# Design review of a minibinder against a DUF4240 domain-containing protein

The target was a DUF4240 domain-containing protein from Streptosporangiaceae.

Target sequence: MGKTDSLAGHLRARARWRLDRVQRADDGWNARCALALLDAASYVHELPEDDPLIVALEQAGCFGPYGVGDFQPGEAVAKLIDFWHSGEPWELLTAIPPVARGEAVPTRR

Starting binder sequence: LEELFEAIMKSPHITRDQVQIMIDAIKKKLKEAIEAGDEKEAEYFEDMLDLLFIAYGILEAEEEAEEEAKNQ

The predicted pose of the binder on its target:
Amino acid sequence: MGKTDSLAGHLRARARWRLDRVQRADDGWNARCALALLDAASYVHELPEDDPLIVALEQAGCFGPYGVGDFQPGEAVAKLIDFWHSGEPWELLTAIPPVARGEAVPTRR
Amino acid sequence: LEELFEAIMKSPHITRDQVQIMIDAIKKKLKEAIEAGDEKEAEYFEDMLDLLFIAYGILEAEEEAEEEAKNQ
């Protein structure tokens, strides 16, 4: 399984988890999160394996051991993904490496 | 619900297959609400499905138009 396929699969799985939680009282929160994650999954699915964003995730340790390449987020990255609700997919991907390294999401220079 | 429909139409990478994922999930939620006898929840999910079906059809038509344009 390629890294982009594995990441997209994780995003879709979390979107499905959000969809299972949709209810009238949630003010559309779960559906919006699910939509944002599905949008991101579609974006990632089309990326080449050597895309700089994918390389950055790999360098941050988000993928499994040599030869497997499955997406393996730590707790902080998993939480970032689960609460993604808007914005461009590339913004999510750029936020992941700092979170994986235990840094706050970079705010600017 | 109108906000969800608009968000789907504004999402730059969403595909009809992704909307199908949402449709399948919400069909399950509707079935659960009906089995629980929760009429308001069931009505909510029926309304959501109506919007999702519309979004699916629009995306399908857009994808077919894009394919036709490539063949021009």

Every structure and outcome here reflects how a computational model saw the interface, and none was measured in a laboratory.

1. The first candidate made the edits K29->M and F45->V to the starting binder, the initial template. K29, in helix 2, had hydrogen-bonded to the backbone of target D20 and V22, while F45, in helix 3, lay against target V22. Predicted binding was far weaker. No reliable pose emerged; losing the hydrogen bonds, the aromatic bulk or both may have been responsible.

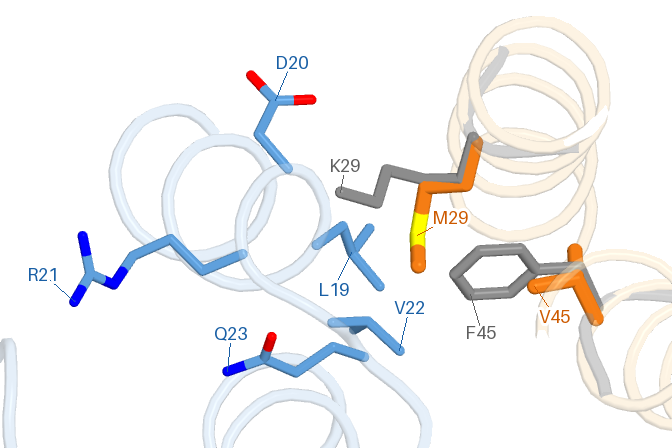
K29->M and F45->V laid onto the template's pose near target D20 and V22, with old side chains gray, new ones orange and target residues blue. These views use one predicted model apiece and draw its polar contacts as dashes; some don't hold up in repeat predictions, and the text doesn't count them.

2. This candidate combined S11->A, A25->E, K40->R and L51->V. Loop residue S11 had touched target D39, A25 target L19, and K40 the similarly charged target R24; L51 had no lasting contact. It was predicted to bind more tightly and became the template. E25 added a salt bridge from helix 2 to target R16, while A11 and R40 kept the old partners. That charge pair was a plausible contributor, though it was not tested alone.

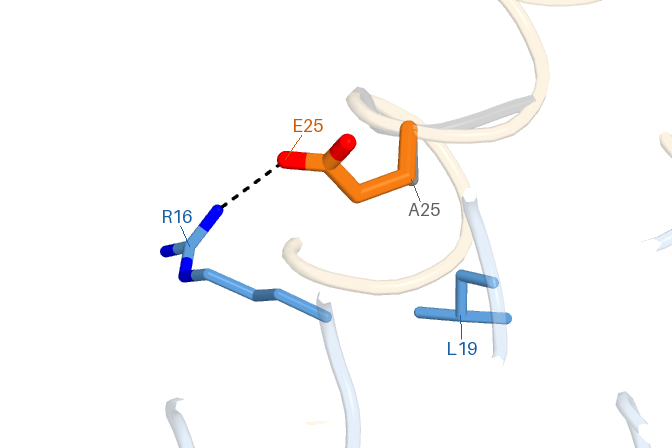
A25->E beside target R16 and L19.

3. L1->N changed the binder's first residue, which had no steady partner, and K29->R changed the lysine bonded to the backbone of target D20 and V22. Modelled binding tightened, and both edits were carried forward. R29 rested on target D20 and bonded to the backbone of target V22. Arginine offers carbonyls more hydrogen-bond donors than lysine does, but no added contact explained the gain.

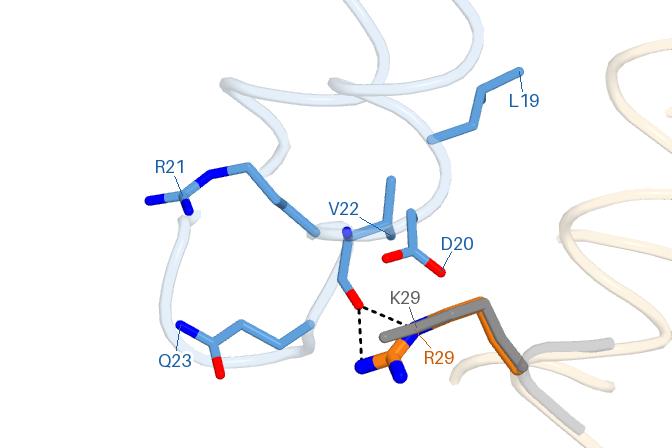
K29->R beside the target stretch from L19 to Q23.

4. Next came Q18->V and Y44->H. In helix 2, Q18 had hydrogen-bonded to the backbone of target L38; in helix 3, Y44 had lain along target Q23 and R24. The candidate was predicted to bind far more weakly and was dropped. V18 touched target L38 without the bond, and H44 reached only target R24. The smaller ring or a branched valine ill suited to a helix could have been at fault.

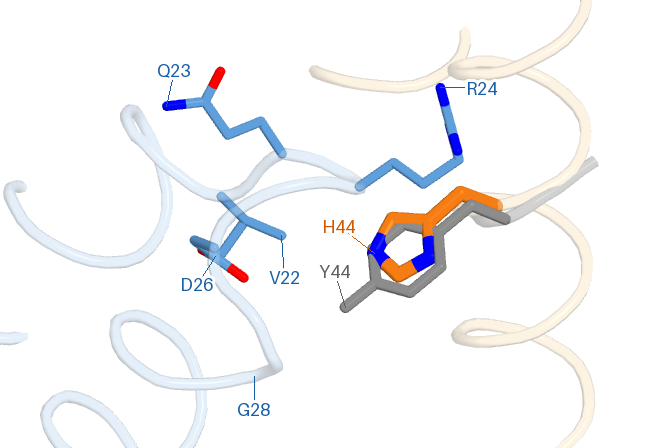
Y44->H near target V22, Q23 and R24.

5. The edits were A11->S, I14->V, E25->G and R29->K. A11 had met target D39, loop residue I14 target L35, L38 and D39, E25 target L19, and R29 target D20 and V22. Computed binding was much weaker, so the template stood. The binder shifted: S11 and V14 grazed target D20, and K29 moved to target G28. Trimming several contact residues together may have left too little to hold the original placement.

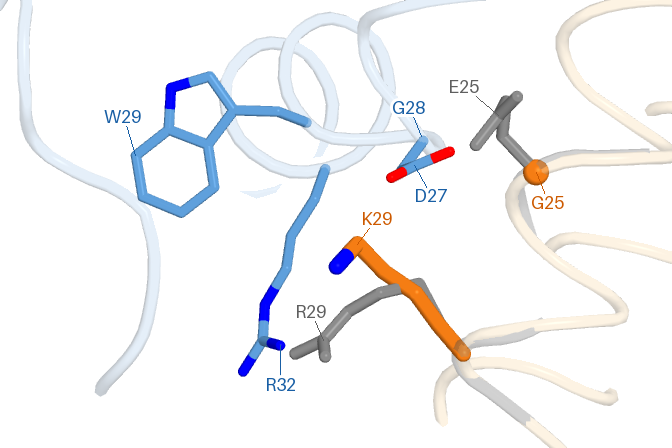
R29->K and E25->G near target D27, G28, W29 and R32, with the old binder laid onto the new pose.

6. A11->S was paired with R40->E. A11 had sat against target D39, and R40, in helix 3, had held its positive charge beside target R24. Predicted binding was about the same, and neither edit was kept. S11 still touched target D39, and E40 formed a salt bridge with target R24. The bridge may have been worth little in competition with water, or the serine may have offset it.

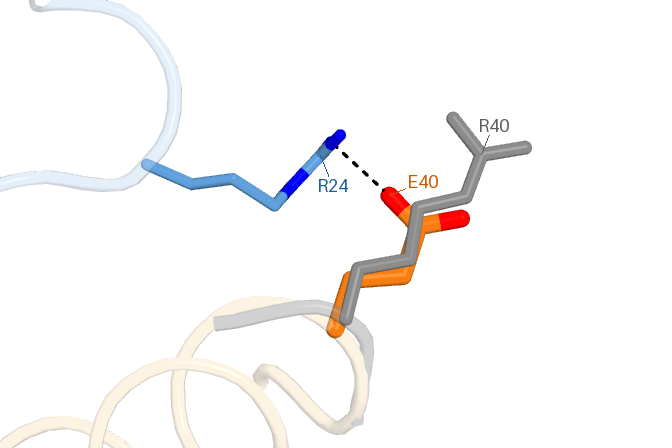
R40->E beside target R24.

7. Here R40->E came with R16->S. Binder R40 had faced target R24, whereas binder R16, in helix 2, had no regular contact with the target. This candidate was predicted to bind more tightly and became the template. E40 again paired with target R24, and S16 stayed clear of the interface. Replacing repulsion with attraction may have helped, but candidate 6 had the same bridge without a gain. Removing a positive charge from a binder facing several target arginines may also have mattered.

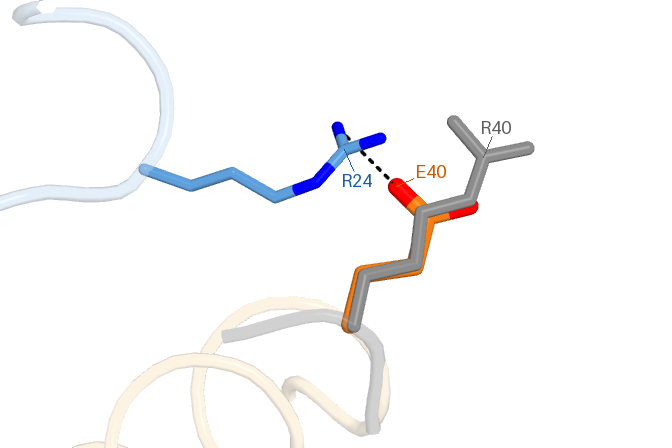
R40->E with target R24.

8. H13->Y and Q18->F altered the loop and helix 2. H13 had made backbone hydrogen bonds with target D39 and S42 and leaned on target Y43 and P89; Q18 had bonded to target L38 and touched target S42. Modelled binding hardly changed, and the template remained. Y13 preserved the histidine's contacts, while F18 traded its hydrogen bond for packing against target R12, L38, A41 and S42. Both sites appeared to have room for a large ring.

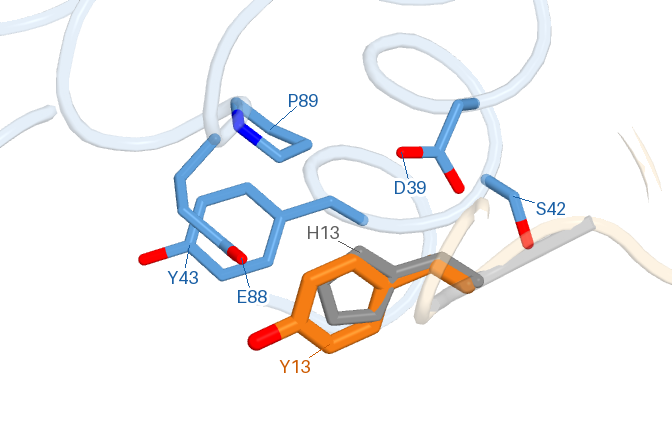
H13->Y among target D39, S42, Y43 and P89.

9. The single edit Q18->G removed the side chain that had touched target S42 and bonded to the backbone of target L38. The result was predicted to bind more tightly and became the template. G18 only brushed target L38, so the glutamine's bond was evidently dispensable. Less bulk may have let helix 2 settle better, although phenylalanine had been tolerated here, and the contacts gave no firm explanation.

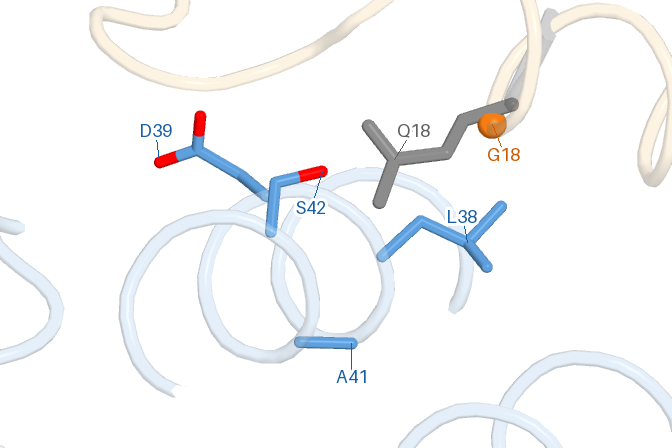
Q18->G near target L38, D39, A41 and S42.

10. This candidate carried H13->Y, I26->Y, R29->K and M48->R. H13 had contacted target D39, S42, Y43 and P89. I26 and M48 had flanked target V22, whose backbone R29 bonded along with that of target D20. Far weaker binding was predicted, and the edits were discarded. The binder could not be placed with confidence. Since Y13 had been tolerated earlier, suspicion fell on the changes around target V22, where a bulky ring and a charge replaced aliphatic packing.

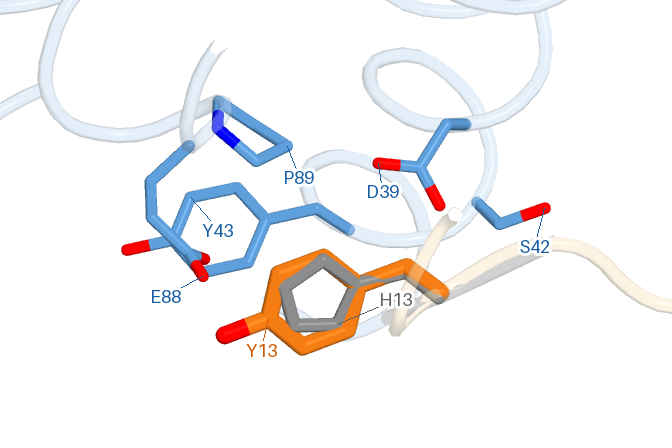
H13->Y laid onto the template's pose near target D39, S42, Y43 and P89.

11. Both P12->G and I14->F lay in the binder's loop. P12 had touched target D39, and I14 had nestled against target L35 and L38, with a backbone bond to target D39. The pair was predicted to bind more weakly and was not retained. F14 kept those contacts, but G12 scarcely reached target D39, and binder M22 lost target L35. Glycine may have loosened the loop, or the ring may have crowded neighbouring packing.

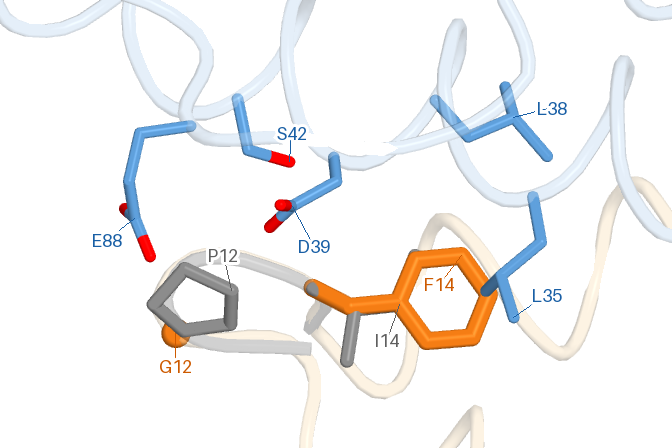
I14->F and P12->G near target L35, L38 and D39.

12. I14->R and I21->W replaced two isoleucines, the first packed against target L35 and L38, the second, in helix 2, against target R12, R16 and L38. Predicted affinity fell sharply, leaving the template in place. R14 kept the backbone bond to target D39 but left both leucines, whereas W21 retained its partners. Putting a charge at a hydrophobic patch was a likely cost, and a new salt bridge between binder E3 and target R32 did not compensate.

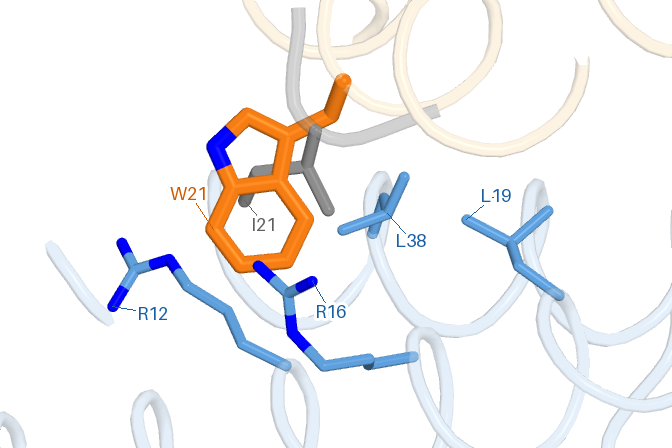
I21->W among target R12, R16, L19 and L38.

13. The next set was I8->L, I14->R, I21->V and E40->D. I8, in helix 1, had shared target L35 with I14, I21 had met target R12, R16 and L38, and E40 had paired with target R24. It was predicted to bind much more weakly and was set aside. L8 and D40 preserved their contacts, V21 lost target R12, and R14 again lost target L35 and L38. The repetition pointed toward R14 without isolating it.

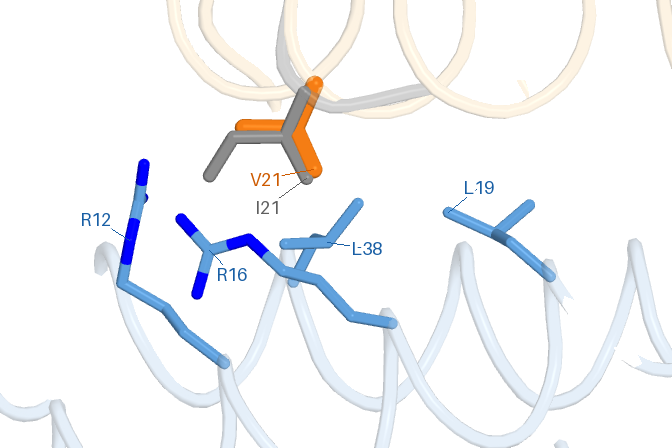
I21->V among target R12, R16, L19 and L38.

14. T15->S changed a loop residue that had grazed target S42, and F45->M changed a ring resting on target V22. Computed binding stayed roughly level, and the template was kept. S15 hydrogen-bonded to target S42, and M45 maintained the contact with target V22. A long nonpolar side chain thus seemed able to stand in for the ring.

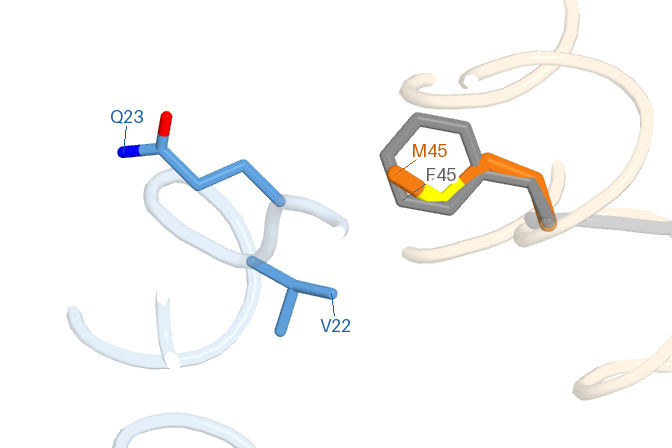
F45->M beside target V22 and Q23.

15. E3->D, I21->W, R29->K and Y44->L came together. E3 had brushed target R32, I21 had touched target R12, R16 and L38, R29 had bonded to target D20 and V22, and Y44 had covered target Q23 and R24. The prediction was for far weaker binding, and none was adopted. L44 kept its partners, D3 had none, and W21 exchanged target R12 for target A15 and L19. Both K29 and binder I26 lost target V22, suggesting that helix 2 had been nudged out of place.

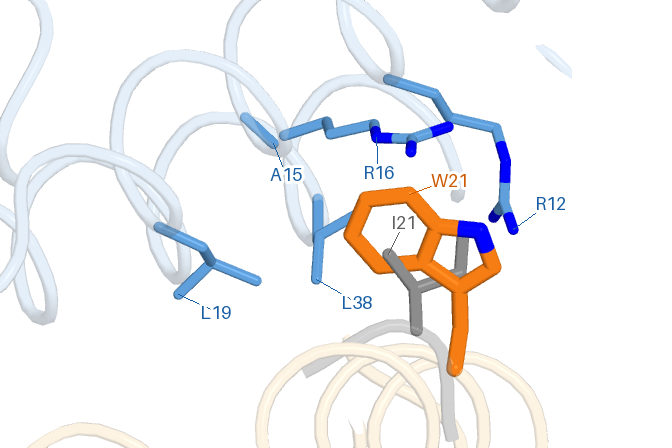
I21->W near target R12, A15, R16, L19 and L38.

16. This candidate made I14->V, G18->N, E25->G and G57->A. I14 had packed against target L35 and L38, G18 had skimmed target L38, E25 had lain on target R16 and L19, and G57 had no steady partner. It was predicted to bind about as tightly as the template, which stayed. V14 lost target L38 and G25 hardly touched anything, but N18 met target L38 and bonded to target S42, while binder K28 formed a salt bridge with target D20. Gains and losses may have cancelled.

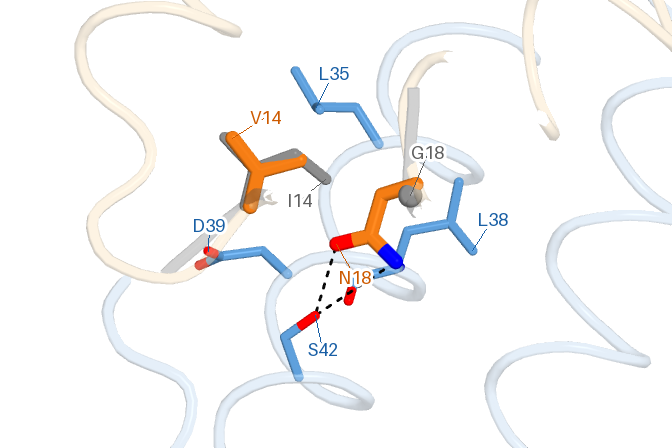
I14->V and G18->N near target L35, L38, D39 and S42.

17. E40->K and E62->K reversed two charges in helix 3. E40 had formed the salt bridge with target R24, and E62 had no persistent contact. Predicted affinity was essentially unchanged, and the edits were not taken up. K40 still lay against target R24 without the bridge, suggesting that this charge pair contributed little.

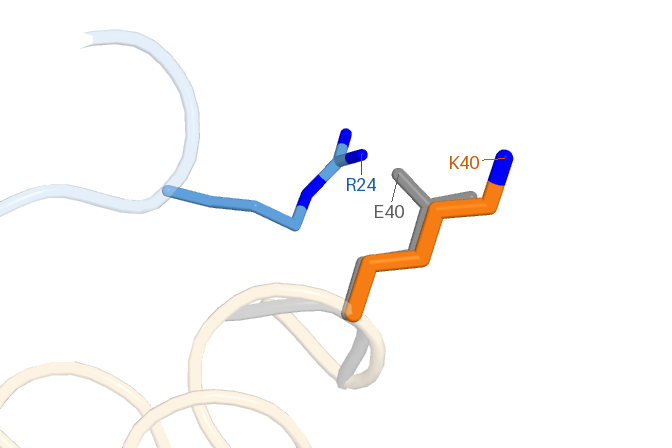
E40->K beside target R24.

18. P12->K, H13->Q and T15->H changed the loop, alongside E41->Q in helix 3. The loop residues had collectively touched target D39, S42, Y43 and P89, and E41 had met target Q23 and bonded to the backbone of target R24. The candidate was predicted to bind far more weakly and was dropped. With no dependable pose, the cause stayed open; losing proline's rigidity, the ring at position 13 or glutamate's charged acceptor could each have contributed.

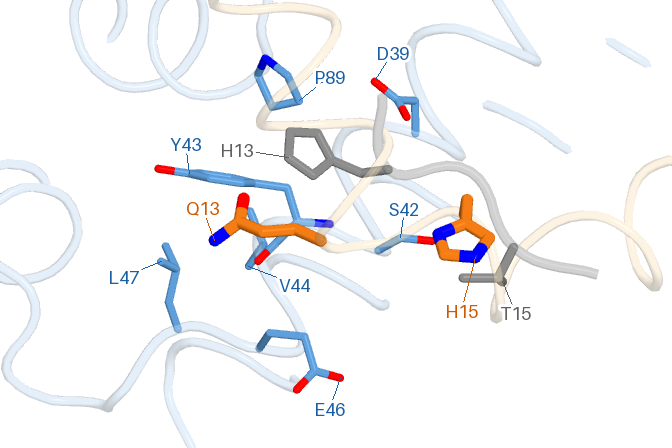
H13->Q and T15->H laid onto the template's pose near target D39, S42, Y43 and P89.

The best design was candidate 9, which differed from the start by L1->N, S11->A, R16->S, Q18->G, A25->E, K29->R, K40->E and L51->V. It was predicted to bind far more tightly than the starting binder, with a confidently modelled interface.

Final binder sequence: NEELFEAIMKAPHITSDGVQIMIDEIKKRLKEAIEAGDEEEAEYFEDMLDVLFIAYGILEAEEEAEEEAKNQ

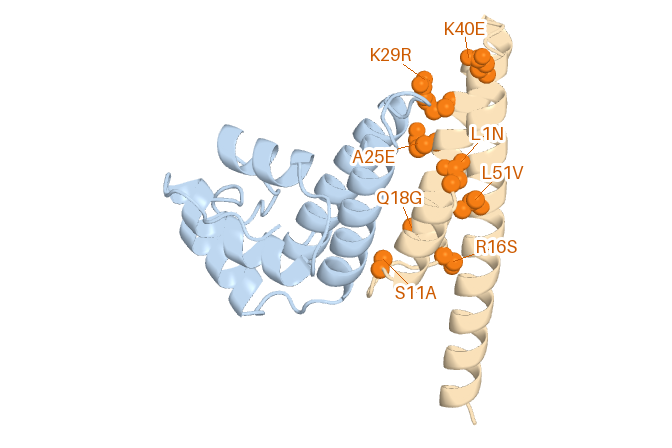
The final complex, with the target pale blue, the binder pale orange and side chains that differ from the start as orange spheres.

The predictions favored a binder that covered two hydrophobic patches. At target L35 and L38, they favored aliphatic side chains at binder positions 8, 14, 21 and 22. The adjoining loop held P12 and a ring at position 13, histidine or tyrosine, with backbone bonds to target D39 and S42. Glycine at binder position 18 was the only gain traced to a single edit. Around target V22, they favored nonpolar binder residues at 26, 45 and 48, with R29 bonding to the target backbone and E41 and Y44 against target Q23 and R24. Binder glutamates at 25 and 40 suited target R16 and R24, though each was replaced in one candidate without a net loss. The clearest thing to avoid was arginine at binder position 14. Tryptophan at 21, giving up P12, R29 or Y44, and adding bulk or charge around target V22 also accompanied weaker predicted binding, always in combination with other edits.